Designing an antibody against an AlpA family regulator

The target is an AlpA family transcriptional regulator from Thioalkalivibrio, possibly just one domain of it. The site spans the end of a helix, the loop and strands that follow, and the C-terminal helix. The binder is an antibody Fv, numbered sequentially along each chain. Every structure and effect here comes from comparing computed predictions, and none is measured.

Target sequence: MYNDTDTATPERLLRLRDVLDRTSMSRSAWYALIQRGEAPAPVKVGAAARWPESAVDAWIRRQVES

Starting design: VH: QVQLVQSGAEVKKPGSSVKVSCKASGGSINSNAVSWVRQAPGQGLEWMGWILALLDATNYAQKFQGRVIITADESSNTAYMELNSLKSEDTAVYYCAKLVQSPKYTGRYYDYEIKYIWGQGTMVTVSS VL: DIVLTQTPLSLPVSLGDQASISCRSSQSLVNSNGNNYLHWYLQKPGQSPKLLIYKVSNRASGVPDRFSGSGSGTDFTLKISRVEAEDLGVYFCSQAFYDIYITFGAGTKLELK

Predicted structure:
Amino acid sequence: MYNDTDTATPERLLRLRDVLDRTSMSRSAWYALIQRGEAPAPVKVGAAARWPESAVDAWIRRQVES
Amino acid sequence: QVQLVQSGAEVKKPGSSVKVSCKASGGSINSNAVSWVRQAPGQGLEWMGWILALLDATNYAQKFQGRVIITADESSNTAYMELNSLKSEDTAVYYCAKLVQSPKYTGRYYDYEIKYIWGQGTMVTVSS
Amino acid sequence: DIVLTQTPLSLPVSLGDQASISCRSSQSLVNSNGNNYLHWYLQKPGQSPKLLIYKVSNRASGVPDRFSGSGSGTDFTLKISRVEAEDLGVYFCSQAFYDIYITFGAGTKLELK
């Protein structure tokens, strides 16, 4: 388990466009994964939906290593 | 700690509409999906649709497409299911169910423990 | 559309028996992008359904270890090693496959002989 010193870069919040680009998922496929609990749900920032970059990258890592 | 409380039973005539509410407490209605599922007397469960309210996304089962409208109101922390053009076959208990994820660390990445929280159900009776 | 076929539809038991309930999917629930998304619920009389097993074999929080799930692809099984009175009710399998639809089996009523 890595400690906090391995995560020097601040957490970023991604918008949907950024998430779909990183994951190469369509919008409908991404939403289907979210609703069944297999992808990170967004957080609310003001009126907007955003995803923590670390959550999206962890999801990608899981896909690559499974 | 998430709880869902639904509106009370309703008796409706054929051709009318019903709108069932599902109020969340202990968590946001927007945090993940809310599904609506019905159960006719003595029958199994039938999924009607889901909403991801923060994403303005809905999806309806083909059987209900055109008759069902699922919405959510963030300010009241409440989801709604409206079913139009009611028929006697729509007599059922209507449930809302909410997905709750809990991250589970596996040493390299996060997995998710999945939990569905169900409302108490709302009986809708359609009779002439 | 994915159809889930449960057998048996009624399962009479005595307390202490082992019980086994089958769920068969019309299509494989495993594809290149996902895992088996087959879940089991118990509905007791007058209550809403409660999740027992998620993703084939994972017990939900608070579910006793006498419940176990297994299977892959199209064939899935729920087992109860020693039936207790609180286990009586209707068991449903469900799937939330890669596409956007959720379906349920017709249910298996676990009841006393």

At the start, heavy-chain CDR-H2 covers a largely hydrophobic target patch around Y31, I34 and P42. The light chain meets target R36 and E38, while CDR-H3 reaches target G37 and the C-terminal helix. Each trial is compared with the reference, the best design so far.

Does light-chain A96N tend to improve or spoil binding? It is predicted to improve it. This CDR-L3 position gives up a backbone hydrogen bond to target R36 but still rests against it, while heavy-chain Y109 gains a hydrogen bond to target E65. The benefit may therefore be indirect. The swap enters the reference.

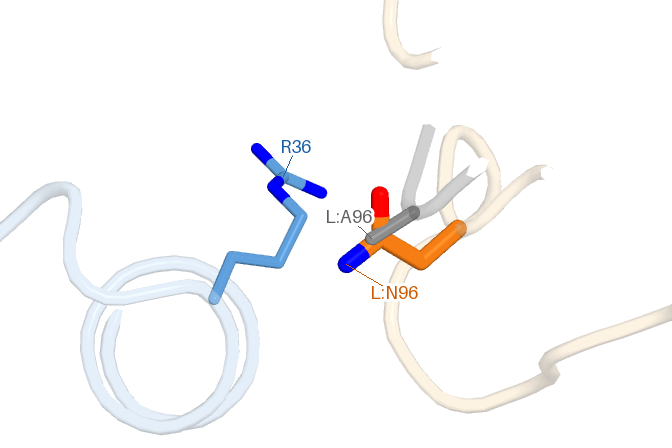
Light-chain A96N beside target R36, with the old side chain gray, the new one orange and target residues blue. Throughout, dashed lines are the polar contacts of just the one model drawn; a bond that most other predictions lack is treated as absent in the text.

Are heavy-chain L54F and R108L bad news for binding? Yes, very bad news in the prediction. L54 lay against target P42, V43, K44 and A49, and R108 formed a salt bridge with target E65. The variant cannot be placed reliably. Crowding by the ring or loss of the charge could be responsible, and neither swap is kept.

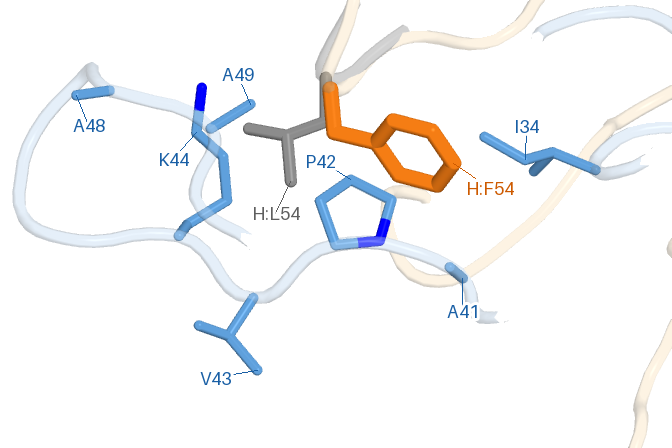
Heavy-chain L54F near target P42, V43, K44 and A49.

Do light-chain F97D and D99N raise, lower or preserve binding? They raise predicted binding. Position 97 keeps its backbone hydrogen bond to target R36, position 99 leaves target A32, and light-chain N96 now hydrogen-bonds to target Q35. An acid near R36 may be favorable, though the swaps cannot be judged separately. Both are carried forward.

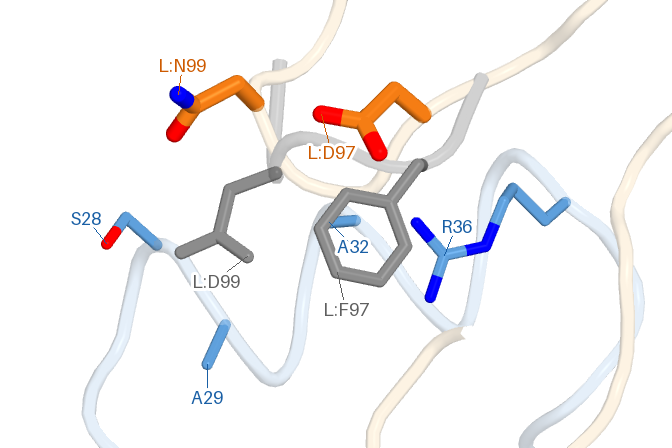
Light-chain F97D and D99N near target A32 and R36.

Would you expect heavy-chain L52A and light-chain Y98F to help engagement? No, they are expected to hinder it greatly. L52 touched target Y31, I34 and Q35, whereas alanine only grazes Q35. F98 leans on target Q35 and R36, but the binder shifts and heavy-chain W50 loses Q35. A gap at position 52 is a plausible cause. The reference stands.

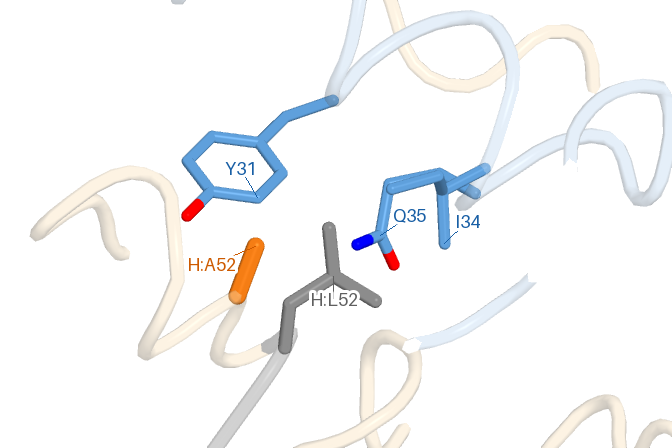
Heavy-chain L52A facing target Y31, I34 and Q35.

Do heavy-chain A33S and L52S leave binding unchanged? No, predicted binding falls sharply. Both original residues touched target Q35, and with serines no dependable arrangement emerges. A small polar group probably cannot replace leucine against target Y31 and I34, though A33S may contribute. Both are dropped.

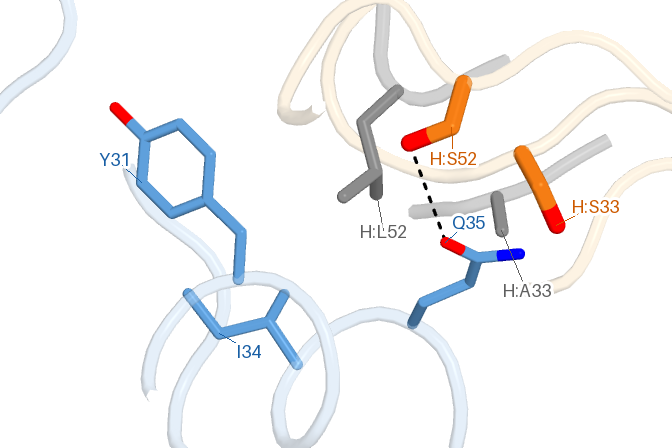
Heavy-chain A33S and L52S by target Y31, I34 and Q35.

Is light-chain N31F likely to improve binding or spoil it? It is predicted to spoil it. The asparagine had no lasting contact, while the ring reaches target L33 and R36. The added contact does not explain the decline, and N31 stays.

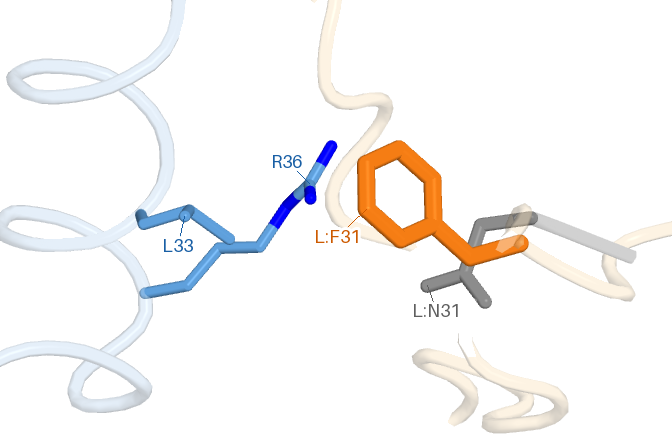
Light-chain N31F next to target L33 and R36.

Do heavy-chain L52F and L54T spell trouble for binding? Yes, serious trouble is predicted. F52 retains target I34 but loses Y31 and Q35, and the shorter T54 retains target P42 but loses K44 and A49. This patch seems to need the right shape as well as hydrophobicity. The reference keeps its leucines.

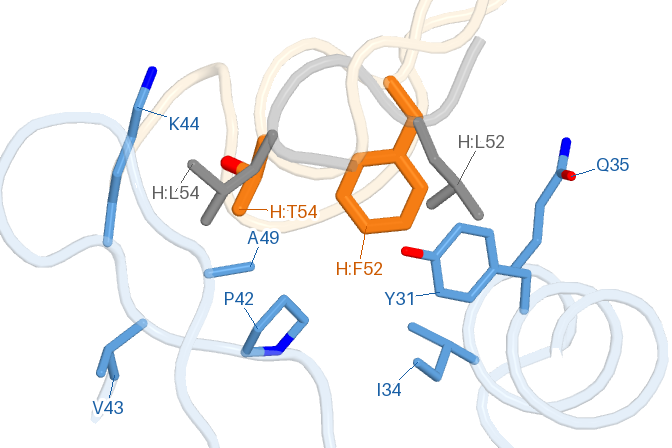
Heavy-chain L52F and L54T along target Y31, I34, Q35, P42 and K44.

Will binding rise, fall or hold with heavy-chain Y109H and light-chain N96W? It is expected to fall steeply. Y109 lay along target R61, R62 and E65, hydrogen-bonding to E65, while N96 bonded to target Q35. The complex now has no trustworthy geometry. Histidine may be too short, or tryptophan too bulky, and neither is retained.

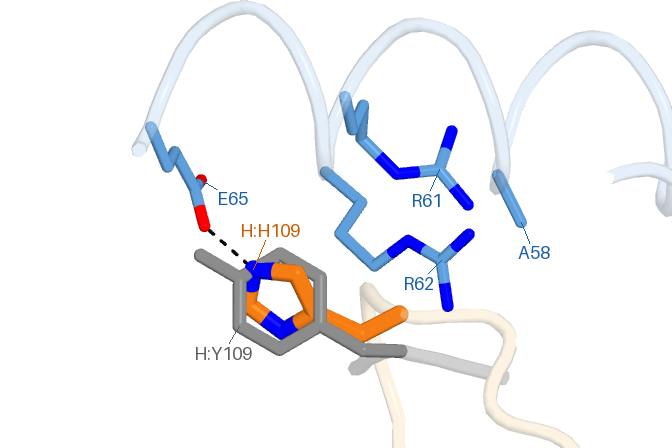
Heavy-chain Y109H near target A58, R61, R62 and E65.

Should heavy-chain L52I and light-chain I100G help the binder engage? Yes, they are predicted to help. The new I52 holds target I34 and Q35 while releasing Y31, and G100 gives up most contact with target A32. Heavy-chain S31 gains a hydrogen bond to the backbone of target P42, and light-chain Y98 reaches target A29. Less bulk may let the loops settle differently. Both swaps join the reference.

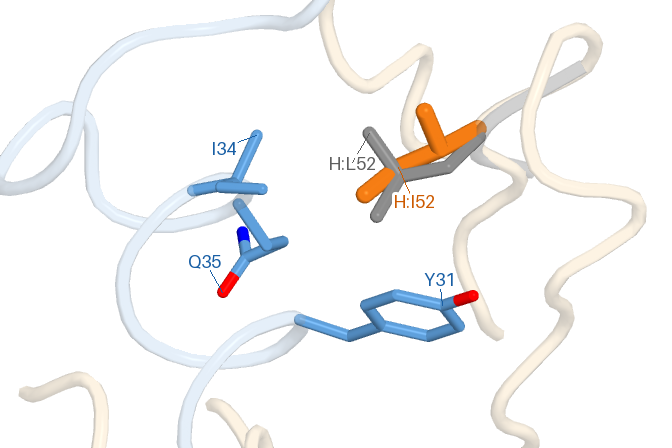
Heavy-chain L52I against target Y31, I34 and Q35.

Does light-chain Y37L leave binding unchanged? Yes, predicted binding is about the same. Leucine touches target R36 and E38 just as tyrosine did, suggesting that the ring and hydroxyl are dispensable. With no clear gain, Y37 remains.

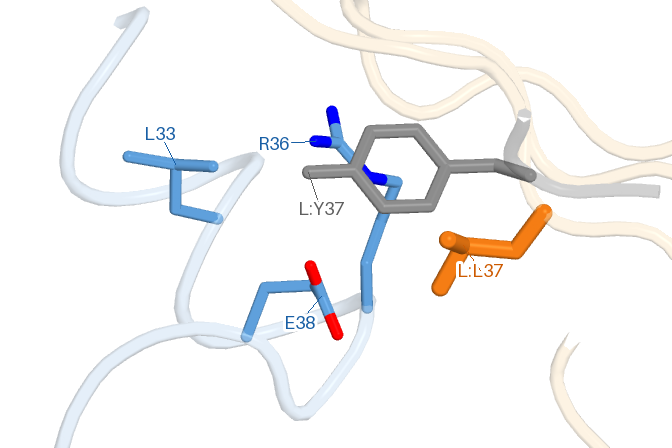
Light-chain Y37L beside target L33, R36 and E38.

Is light-chain D97E apt to improve the hold on the target or spoil it? The prediction is that it spoils it. The charge and the backbone hydrogen bond to target R36 both persist, so the contacts offer no explanation. The longer side chain may suit the loop less well. D97 stays.

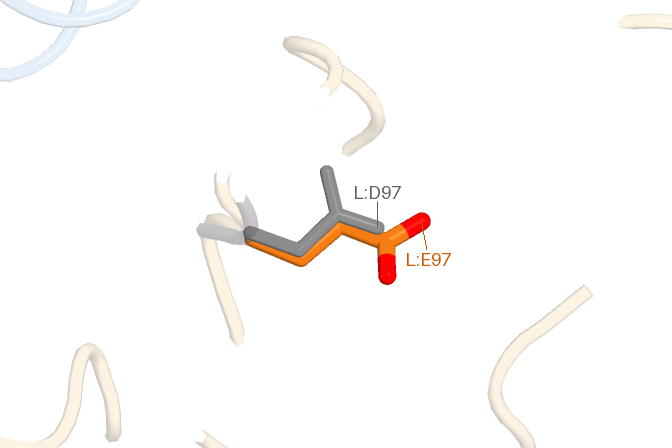
Light-chain D97E, with no target residue near enough to be drawn.

Is heavy-chain W50T bad news for binding? Yes, a decline is predicted. Threonine still touches target Q35, and light-chain G100 gains a backbone bond to it, but the hydrogen bonds from light-chain N96 to Q35 and heavy-chain S31 to target P42 disappear. The broad ring may brace this arrangement, and it stays in the reference.

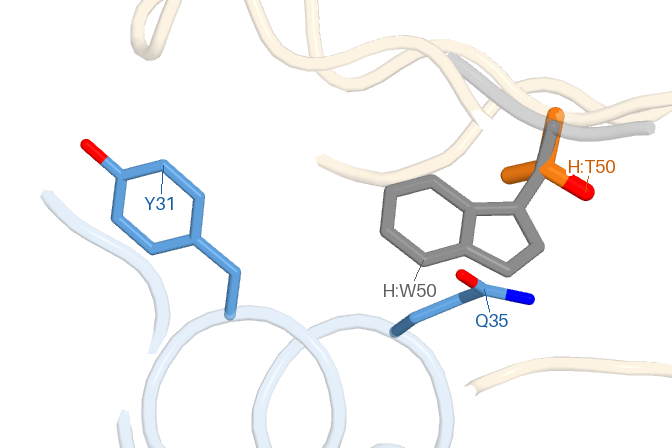
Heavy-chain W50T near target Y31 and Q35.

Do heavy-chain L99H and light-chain N31Q raise, lower or preserve binding? They lower predicted binding greatly. Both positions only brushed the target before. Now H99 hydrogen-bonds to the backbone of target Q35, and Q31 to target R36. However, heavy-chain Q101 loses its bond to target G37, and heavy-chain R108 its salt bridge with target E65. The new bonds apparently displace better ones, and the pair is discarded.

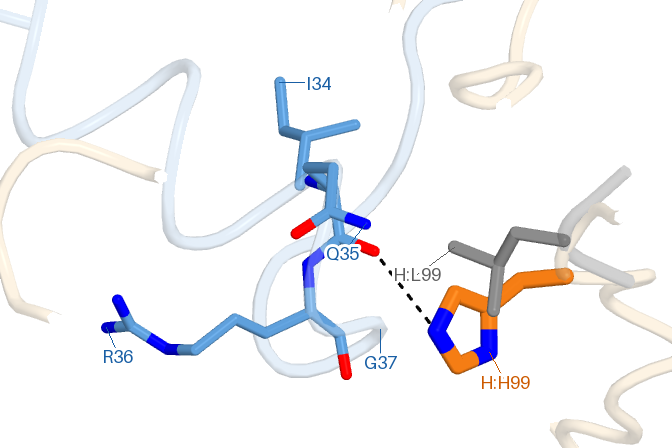
Heavy-chain L99H by target I34, Q35, R36 and G37.

Would you expect light-chain N96A and G100I to help engagement? No, they are predicted to hinder it badly. Both restore starting residues. Alanine forfeits the hydrogen bond to target Q35, and although isoleucine regains target A32, heavy-chain S31 loses its bond to target P42. The asparagine, the glycine or both seem to matter, and the reference keeps them.

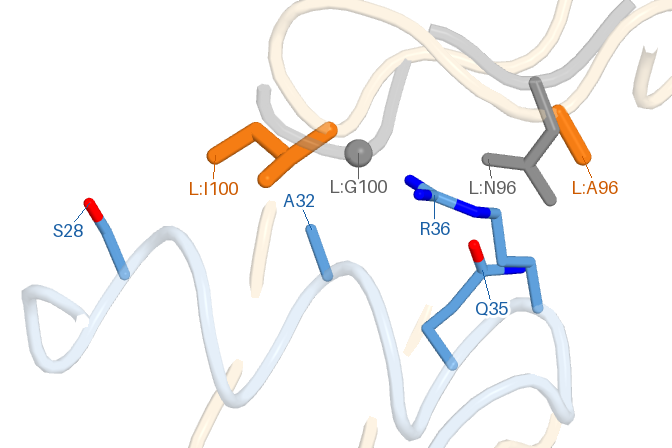
Light-chain N96A and G100I near target A32, Q35 and R36.

Is binding the same after heavy-chain A33Y and L55V? No, a large drop is predicted. A33 sat against target Q35, and L55 against target Y31, P42 and W51. The variant finds no convincing placement. Tyrosine may not fit, or valine may fall short of the patch. Neither is adopted.

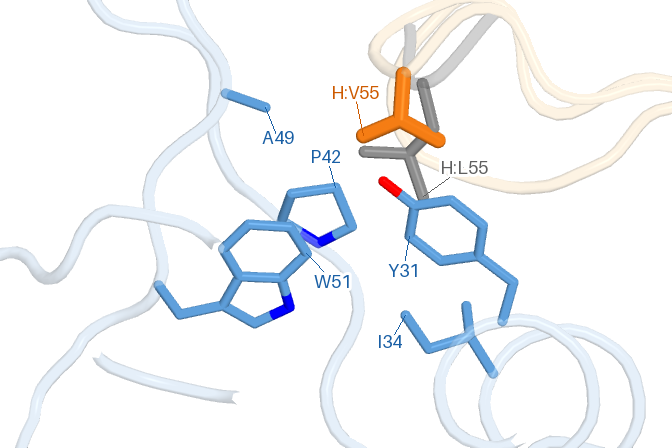
Heavy-chain L55V facing target Y31, P42 and W51.

Does heavy-chain Q101W tend to improve or spoil binding? It is predicted to spoil it severely. Glutamine hydrogen-bonded to the backbone of target G37 and A39. Tryptophan spreads over target G37, A39, P40 and A41 without those bonds, and heavy-chain R108 and Y109 lose contacts with the C-terminal helix. Exposed backbone seems to prefer a slim polar partner, and Q101 remains.

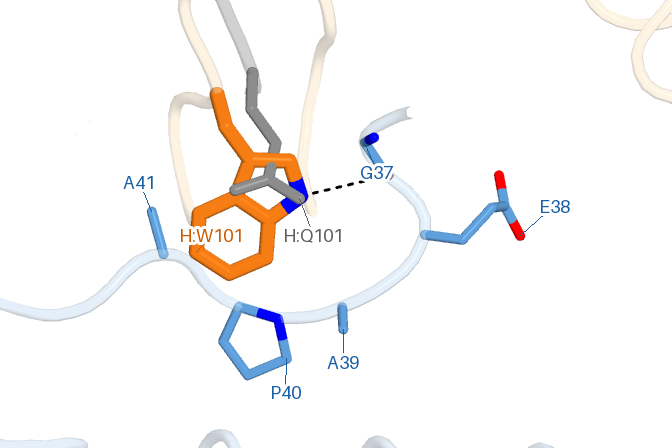
Heavy-chain Q101W along the target loop from G37 to A41.

Are heavy-chain N30S and Y105R bad news for binding? No, the prediction is good news. Position 30 only skims target K44 before and after, and R105 just reaches target T5, where tyrosine had no stable contact. Heavy-chain Y112 gains contact with target A39, but such modest changes do not clearly explain the gain. Both swaps are kept.

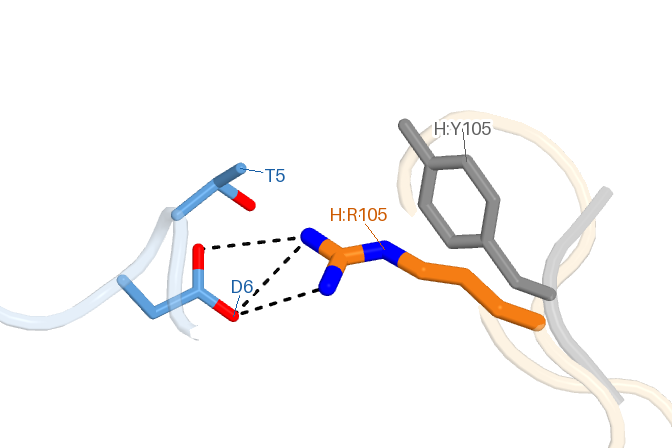
Heavy-chain Y105R near target T5 and D6.

This last reference is the best design overall, predicted to bind far better than the start through a confidently modelled interface. It carries heavy-chain N30S, L52I and Y105R, with light-chain A96N, F97D, D99N and I100G.

Final design: VH: QVQLVQSGAEVKKPGSSVKVSCKASGGSISSNAVSWVRQAPGQGLEWMGWIIALLDATNYAQKFQGRVIITADESSNTAYMELNSLKSEDTAVYYCAKLVQSPKRTGRYYDYEIKYIWGQGTMVTVSS VL: DIVLTQTPLSLPVSLGDQASISCRSSQSLVNSNGNNYLHWYLQKPGQSPKLLIYKVSNRASGVPDRFSGSGSGTDFTLKISRVEAEDLGVYFCSQNDYNGYITFGAGTKLELK

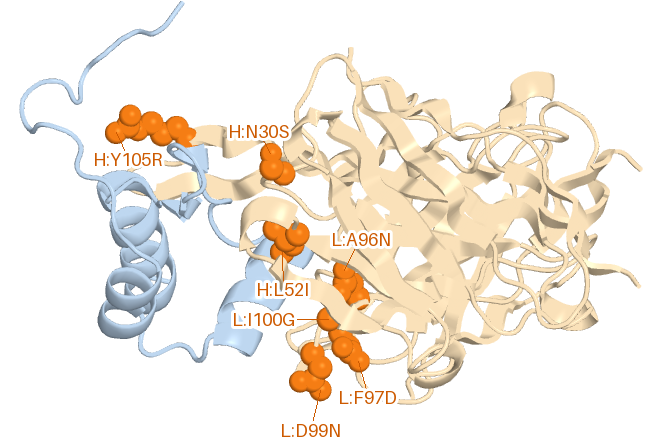
The final complex, with the target pale blue, the binder pale orange and side chains that differ from the start as orange spheres.

The predictions favor medium-sized aliphatic side chains at heavy-chain 52, 54 and 55 over target Y31, I34 and P42, though these positions were only changed in pairs of swaps. Around target Q35 and R36, they favor heavy-chain W50 and light-chain N96, with aspartate over glutamate at light-chain 97 and probably glycine at 100. Light-chain 37 accepts tyrosine or leucine. The target loop from G37 to A41 suits the hydrogen bonds of heavy-chain Q101. At the edges, the modelled complex pairs opposite charges: heavy-chain E74 with target K44, heavy-chain D111 with target R62, and light-chain K55 with target E38.

The predictions argue against shrinking heavy-chain 50 or 52, placing large rings at heavy-chain 101 or light-chain 31, and adding contacts at the expense of existing hydrogen bonds.